# Substitutions in a minibinder against a nuclear transport factor 2 family protein

A helical lysine stood out at the binding site, offering both a packing surface and a backbone open to hydrogen bonding. It belonged to the target, a nuclear transport factor 2 family protein from a Gemmatimonadota bacterium, which a 64-residue minibinder met with its first and third helices.

Target sequence: MSGPLSKGQVMPNITVKPDCKNAPKKALLRDFISAFTHADIEGVLSPMSDDIVWNLVGDSVIEGKDNVRALLEAMKGAGTSDLVIESIITHGREASVNGVIRSNSGQAHAFCDVVQFTSAASMKIKTMTSYSIALDDE

Starting binder sequence: GITFEEVAKIVKFIAAQYGYEFTEEEMELLYEQFLNKPDVDRNNEDAVGDAIFDIQMAYMASQQ

Folding the sequences together gives this model.
Amino acid sequence: MSGPLSKGQVMPNITVKPDCKNAPKKALLRDFISAFTHADIEGVLSPMSDDIVWNLVGDSVIEGKDNVRALLEAMKGAGTSDLVIESIITHGREASVNGVIRSNSGQAHAFCDVVQFTSAASMKIKTMTSYSIALDDE
Amino acid sequence: GITFEEVAKIVKFIAAQYGYEFTEEEMELLYEQFLNKPDVDRNNEDAVGDAIFDIQMAYMASQQ
């Protein structure tokens, strides 16, 4: 006899359009963006360098893993219903990921994250610049 | 110093992003080019990775 179902344990519906096969940096970025959508704080922090700089364009600049952790803890109440990753582009130490996130409230945002790794051979994120645009959807 | 095996691991990691596989002979060539590259701080992992990346991109461009 099962106990009561645990509300709030619903994982978002995630669609990944780009092929990440044999592309470790693309796979890392896919998993990194996914971790944001289900509040996996350690999954978000683990690929970041200790001196990460996260520029939320038009909002704030967050410096260092401790400050990123504090932001993610503060944001835990928000939920995501859908994530679509449209494109992941990588070259050397640079990358971008874009797509659409829909919250549980139904509000959708188009996003683009421009990422720099610490080097062409590194999977550690040194900087991230994030653009987010609220979408009007019927 | 840095060994052939260590450089080859980095070469393979970078090549995977482009869907490229080097032969053993090509990897030996890239290793020699890395050893002959001046002014690389071989104690800095990021500097080594970027040096190998530059060598690989130049080689791959020459194959076009």

All structures, and all gains or losses in binding, were computed rather than measured. Each trial applied substitutions to the template, meaning the best design so far, and was judged against it.

## Trial 1: F53L

Binder F53, on helix 3, rested against target G92 and A120. Its replacement with leucine was predicted to be severely damaging, and no reliable bound arrangement emerged. A flat ring may cover these small residues better than a branched side chain can.

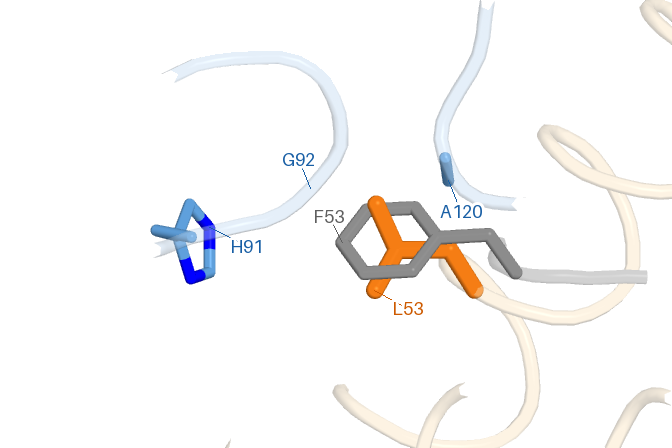
F53L beside target H91, G92 and A120, with the old side chain gray, the new one orange and target residues blue. Here and below, any dashes link polar atoms that lie close in one sampled model; the description keeps to bonds found in a majority of the models.

## Trial 2: Q17L, D50H and F53V

Binder Q17 lay against target K25 and hydrogen-bonded to its backbone, D50 met target S119 and the A120 backbone, and F53 covered G92 and A120. With leucine, histidine and valine in their places, predicted affinity fell sharply. The complex could not be modelled with confidence, and although lost hydrogen bonds were a plausible cause, no substitution could be singled out.

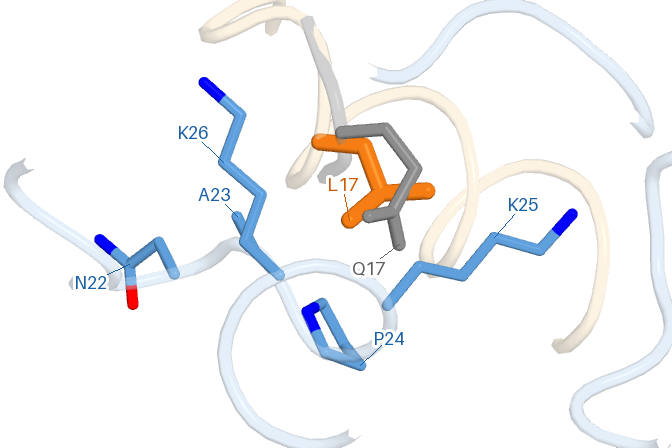
Q17L, overlaid on the template's pose, near target P24, K25 and K26.

## Trial 3: F13Y, D46R and G49P

Binder F13 nestled among target P24, K25, A121 and M123, while D46 hydrogen-bonded to T118 and S119 and G49 grazed A120 and A121. The variant carrying F13Y, D46R and G49P was predicted to bind far more weakly. It had no convincing placement, perhaps because proline disturbed helix 3 or arginine could not reproduce the aspartate's bonds.

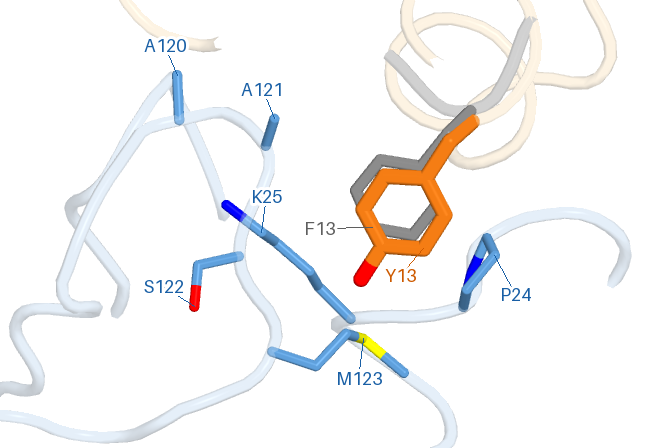
F13Y, overlaid on the template's pose, among target P24, K25, A121 and M123.

## Trial 4: I14L, Q17W and G49Q

These substitutions altered binder I14, which touched target A121, Q17 at target K25, and G49 near target A120 and A121. Predicted affinity decreased greatly, leaving the binding mode uncertain. Tryptophan and glutamine both added bulk, possibly where there was little room.

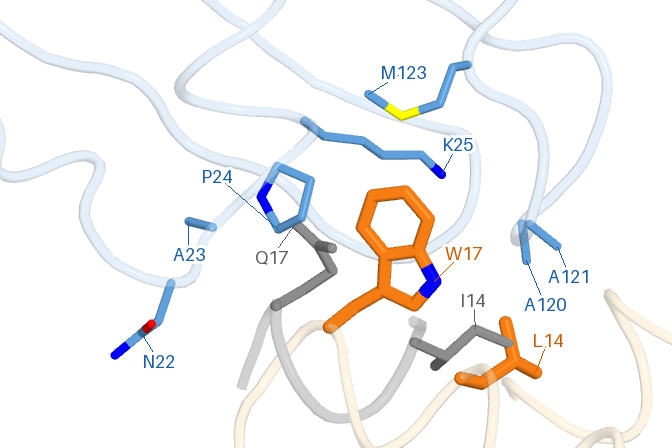
Q17W and I14L near target P24, K25, A120 and A121.

## Trial 5: I14F

Here the binder's I14, in contact with target A121, alone became phenylalanine. The substitution was predicted to be highly damaging. No dependable complex was obtained, which suggested that the larger ring did not fit against the target loop.

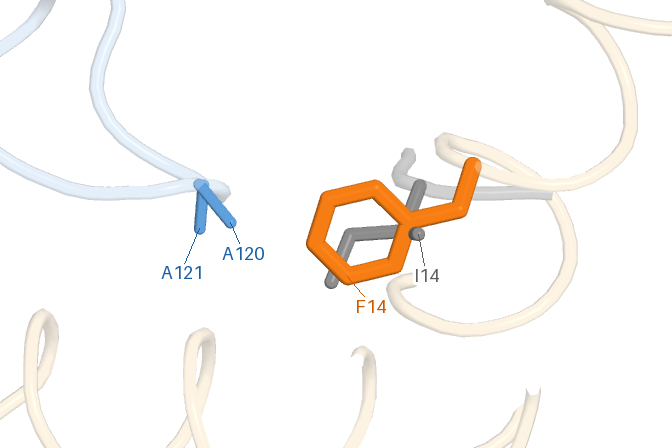
I14F beside target A120 and A121.

## Trial 6: Y18E and N43K

Binder Y18 leaned on target H91 and hydrogen-bonded to it and to the G92 backbone, whereas loop residue N43 had no lasting contact. Together, Y18E and N43K were predicted to be advantageous, and both entered the template.

E18 only brushed target T90, H91 and G92, and K43 made no steady contact, but binder F53 gained packing against H91. Removing the tyrosine may have let that ring settle closer, although neither substitution was tested alone.

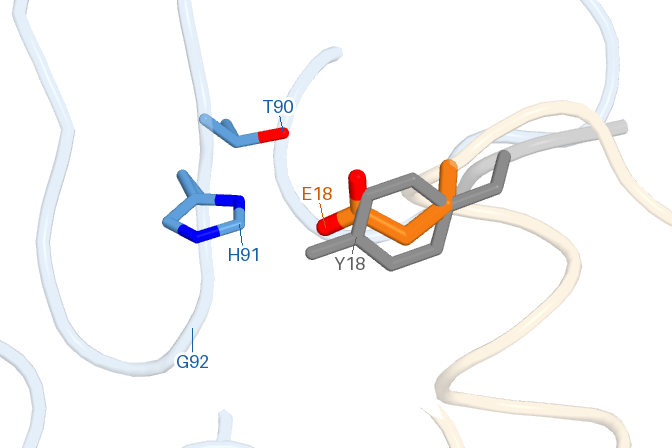
Y18E beside target T90, H91 and G92.

## Trial 7: F13M and D46T

Methionine replaced binder F13, which spanned target P24, K25, A121 and M123, and threonine replaced D46, the partner of target T118 and S119. Predicted affinity fell steeply, so the template was retained.

M13 kept only A121, while T46 touched target R93 and bonded to the T118 backbone. Binder I10, I14 and A16 gained packing, but D50 lost its hold on target S119 and A120. The binder appeared to have shifted into a poorer fit.

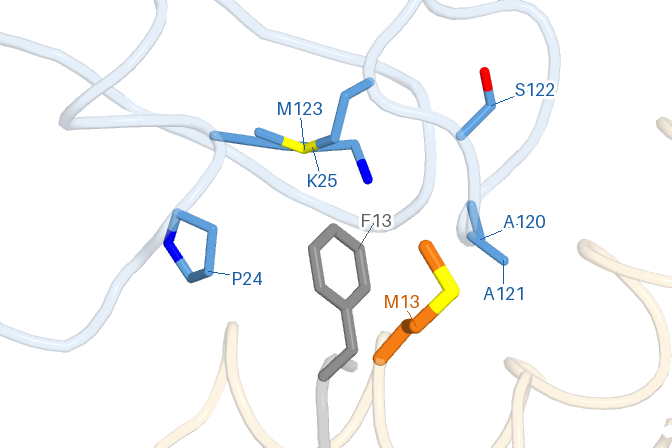
F13M among target P24, K25, A121 and M123.

## Trial 8: Q17M, D50W and F53T

In the template, Q17 contacted target A23 and K25, D50 added a salt bridge with target R93 to its earlier contacts, and F53 covered target H91, G92 and A120. Introducing methionine, tryptophan and threonine was predicted to weaken binding greatly. No trustworthy pose remained, plausibly because a charge pair, hydrogen bonds and ring packing were given up together.

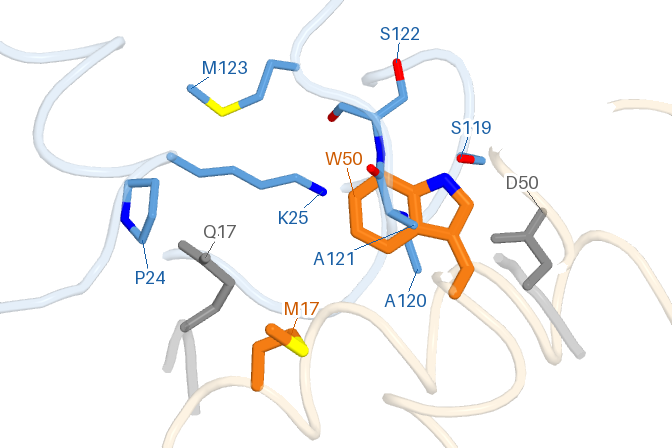
Q17M and D50W, overlaid on the template's pose, near target P24, K25, S119 and A120.

## Trial 9: P38G

Binder P38 lay in a loop without persistent target contact. Glycine was predicted to be tolerated, with binding about unchanged, and was not adopted. It did not engage the target either, which probably explained the indifference.

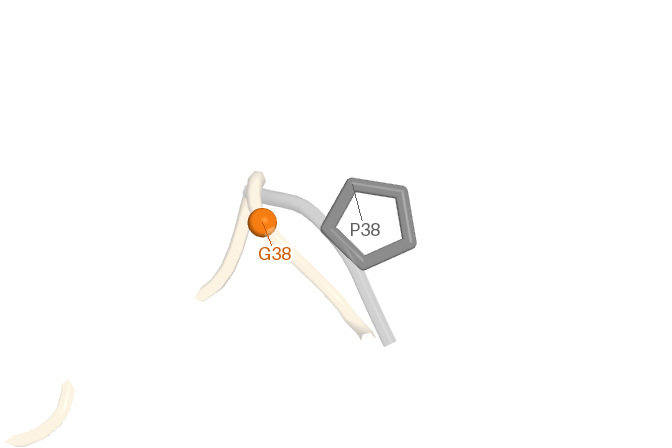
P38G, with no target residue near enough to draw.

## Trial 10: F13Y, D46H and F53V

This trial changed binder F13 at the target patch around P24 and M123, D46 at target T118 and S119, and F53 at target H91, G92 and A120. The combination was predicted to be very damaging and could not be placed reliably. F13Y and F53V had each appeared in an earlier loss, but neither was ever isolated.

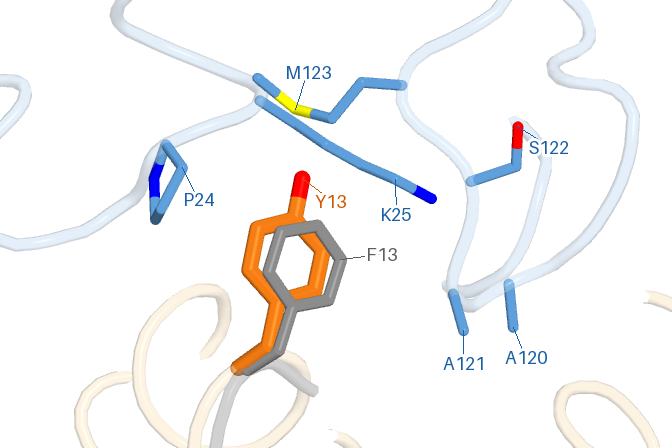
F13Y, superposed on the template's pose, near target P24, K25, A121 and M123.

## Trial 11: A16G, E18Y and L30F

Binder A16 skimmed target N22, A23 and P24, E18 lightly met T90, H91 and G92, and L30 on helix 2 had no stable contact. With A16G, E18Y and L30F, predicted affinity decreased by a wide margin.

G16 only grazed N22 and A23, and neither Y18 nor F30 held the target. Since the restored tyrosine did not recover its original bonds, glycine may have loosened helix 1, or F30 may have altered the binder's own packing.

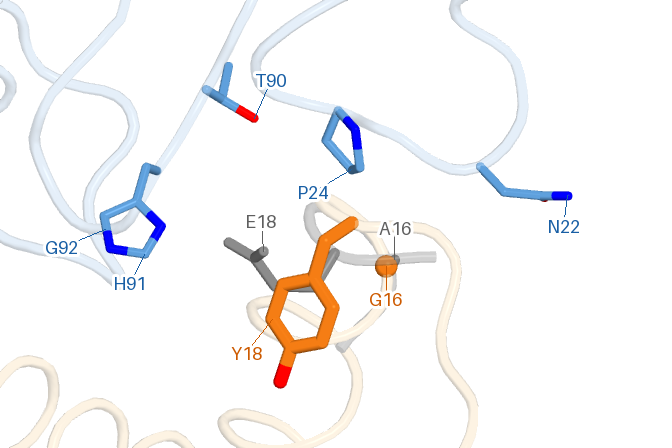
A16G and E18Y near target N22, P24, T90, H91 and G92.

## Trial 12: D41N

The binder's loop residue D41, which had no regular target partner, became asparagine. Predicted affinity stayed about level, and the template was kept. N41 also found no partner, so the charge here seemed to matter little.

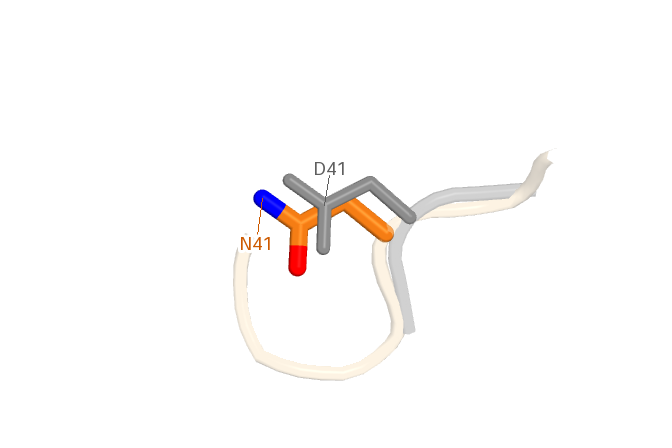
D41N, with no target residue within drawing range.

## Trial 13: Q17D

Binder Q17 lay against target A23 and K25 and bonded to the K25 backbone. With aspartate there, the design was predicted to bind more tightly and became the template.

D17 fitted against target A23, P24 and K25 and hydrogen-bonded to T90 and the backbones of K25 and K26, while its own backbone also bonded to K26. A short carboxylate suits the free amide groups at the start of a helix, and such capping probably accounted for the gain.

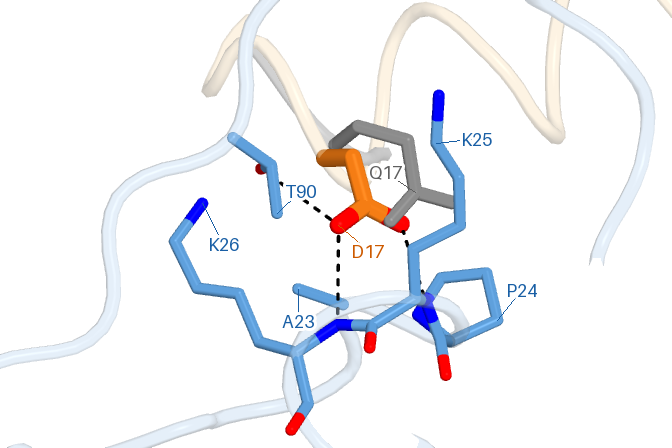
Q17D among target A23, P24, K25, K26 and T90.

## Trial 14: D41N, I55E and Q56M

Neither binder D41 nor the helix 3 residues I55 and Q56 touched the target consistently. When they became asparagine, glutamate and methionine, predicted affinity rose, and all three substitutions were carried forward.

The new residues also lacked steady contacts, leaving the gain unexplained. D41N alone had been neutral, which hinted at a role for the other two or for the combination.

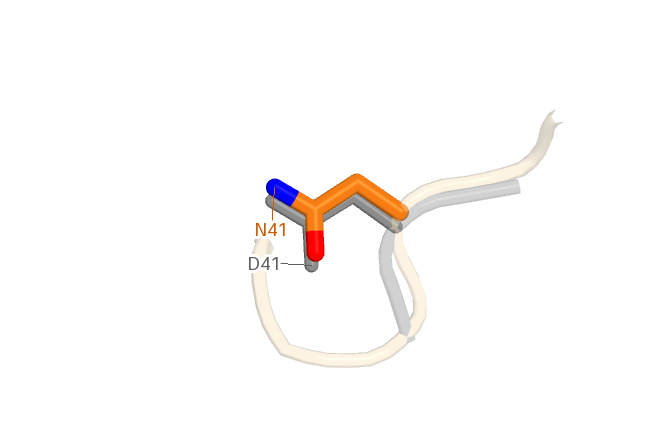
D41N, with no target residue close enough to appear.

## Trial 15: D17N and N36A

Binder D17 held its network with target A23 to K26 and T90, while N36 on helix 2 had no enduring contact. The variant with D17N and N36A was predicted to bind more weakly and was set aside.

N17 retained target P24 and K25 and a bond from its own backbone to T90, but lost A23, K26 and the side-chain bond to T90. A36 remained unengaged. This pointed to the value of the carboxylate, though N36A may have contributed.

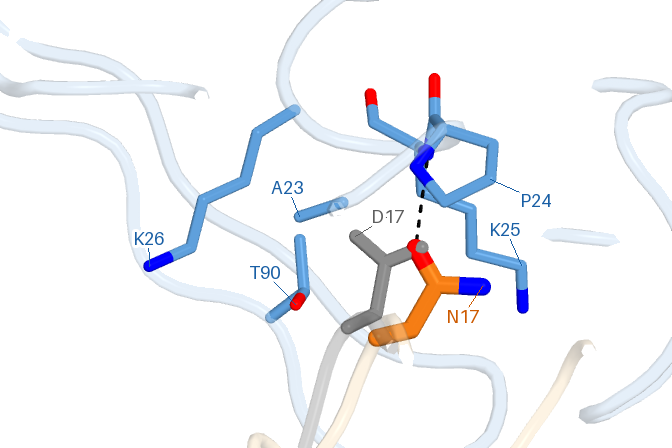
D17N among target A23, P24, K25, K26 and T90.

## Trial 16: F13S and D46K

Serine replaced binder F13, which lay on target P24, K25, A121 and M123, and lysine replaced D46, which bonded to target T118 and S119. Predicted affinity fell drastically, and no credible complex resulted. Serine was probably too small for the patch, and lysine poorly suited to accepting hydrogen bonds.

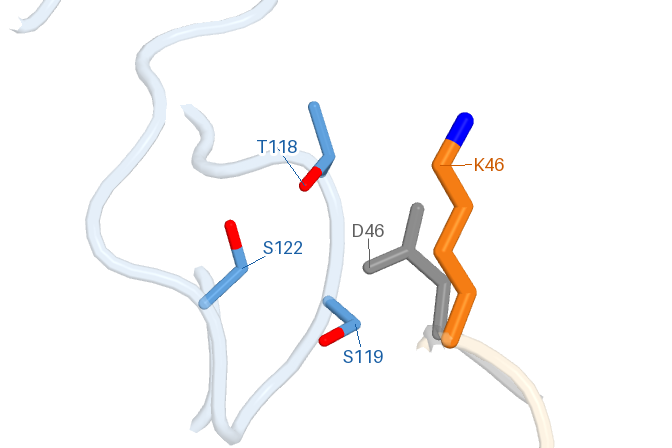
D46K beside target T118, S119 and S122.

## The final design and what the target favored

The best design came from trial 14 and carried Q17D, Y18E, D41N, N43K, I55E and Q56M. It was predicted to bind far more tightly than the starting binder, through a confidently modelled interface.

Final binder sequence: GITFEEVAKIVKFIAADEGYEFTEEEMELLYEQFLNKPDVNRKNEDAVGDAIFDEMMAYMASQQ

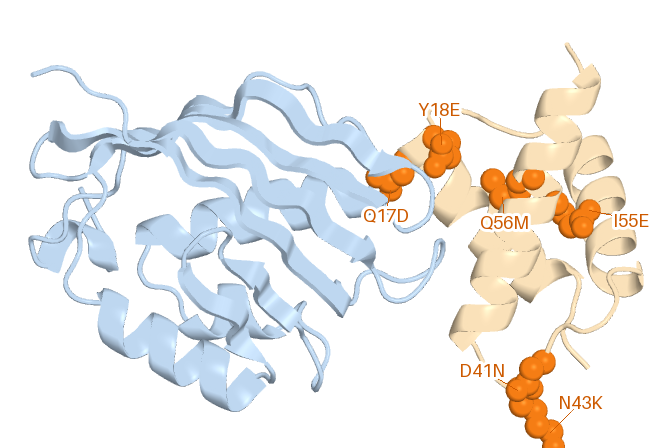
The final complex, with the target pale blue, the binder pale orange and side chains that differ from the start as orange spheres.

On binder helix 1, the predictions favored aspartate at 17, bonding to target T90 and the K25 and K26 backbones, and phenylalanine at 13, across target P24, K25, A121 and M123. Compact I14 suited target A120 and A121, and A16 rested on N22. Glutamate at 18, adopted alongside N43K, hydrogen-bonded to target H91 and the G92 backbone in the final model.

On helix 3, they favored aspartate at 46 for target T118 and S119, aspartate at 50 for target R93 and the A120 backbone, and phenylalanine at 53 over target H91, G92 and A120.

The clearest changes to avoid were phenylalanine at 14 and leucine at 53, each predicted to be severely damaging alone. Replacing binder F13, D46, G49 or D50, or making position 17 hydrophobic, also accompanied large predicted losses, although only ever in combination with other substitutions.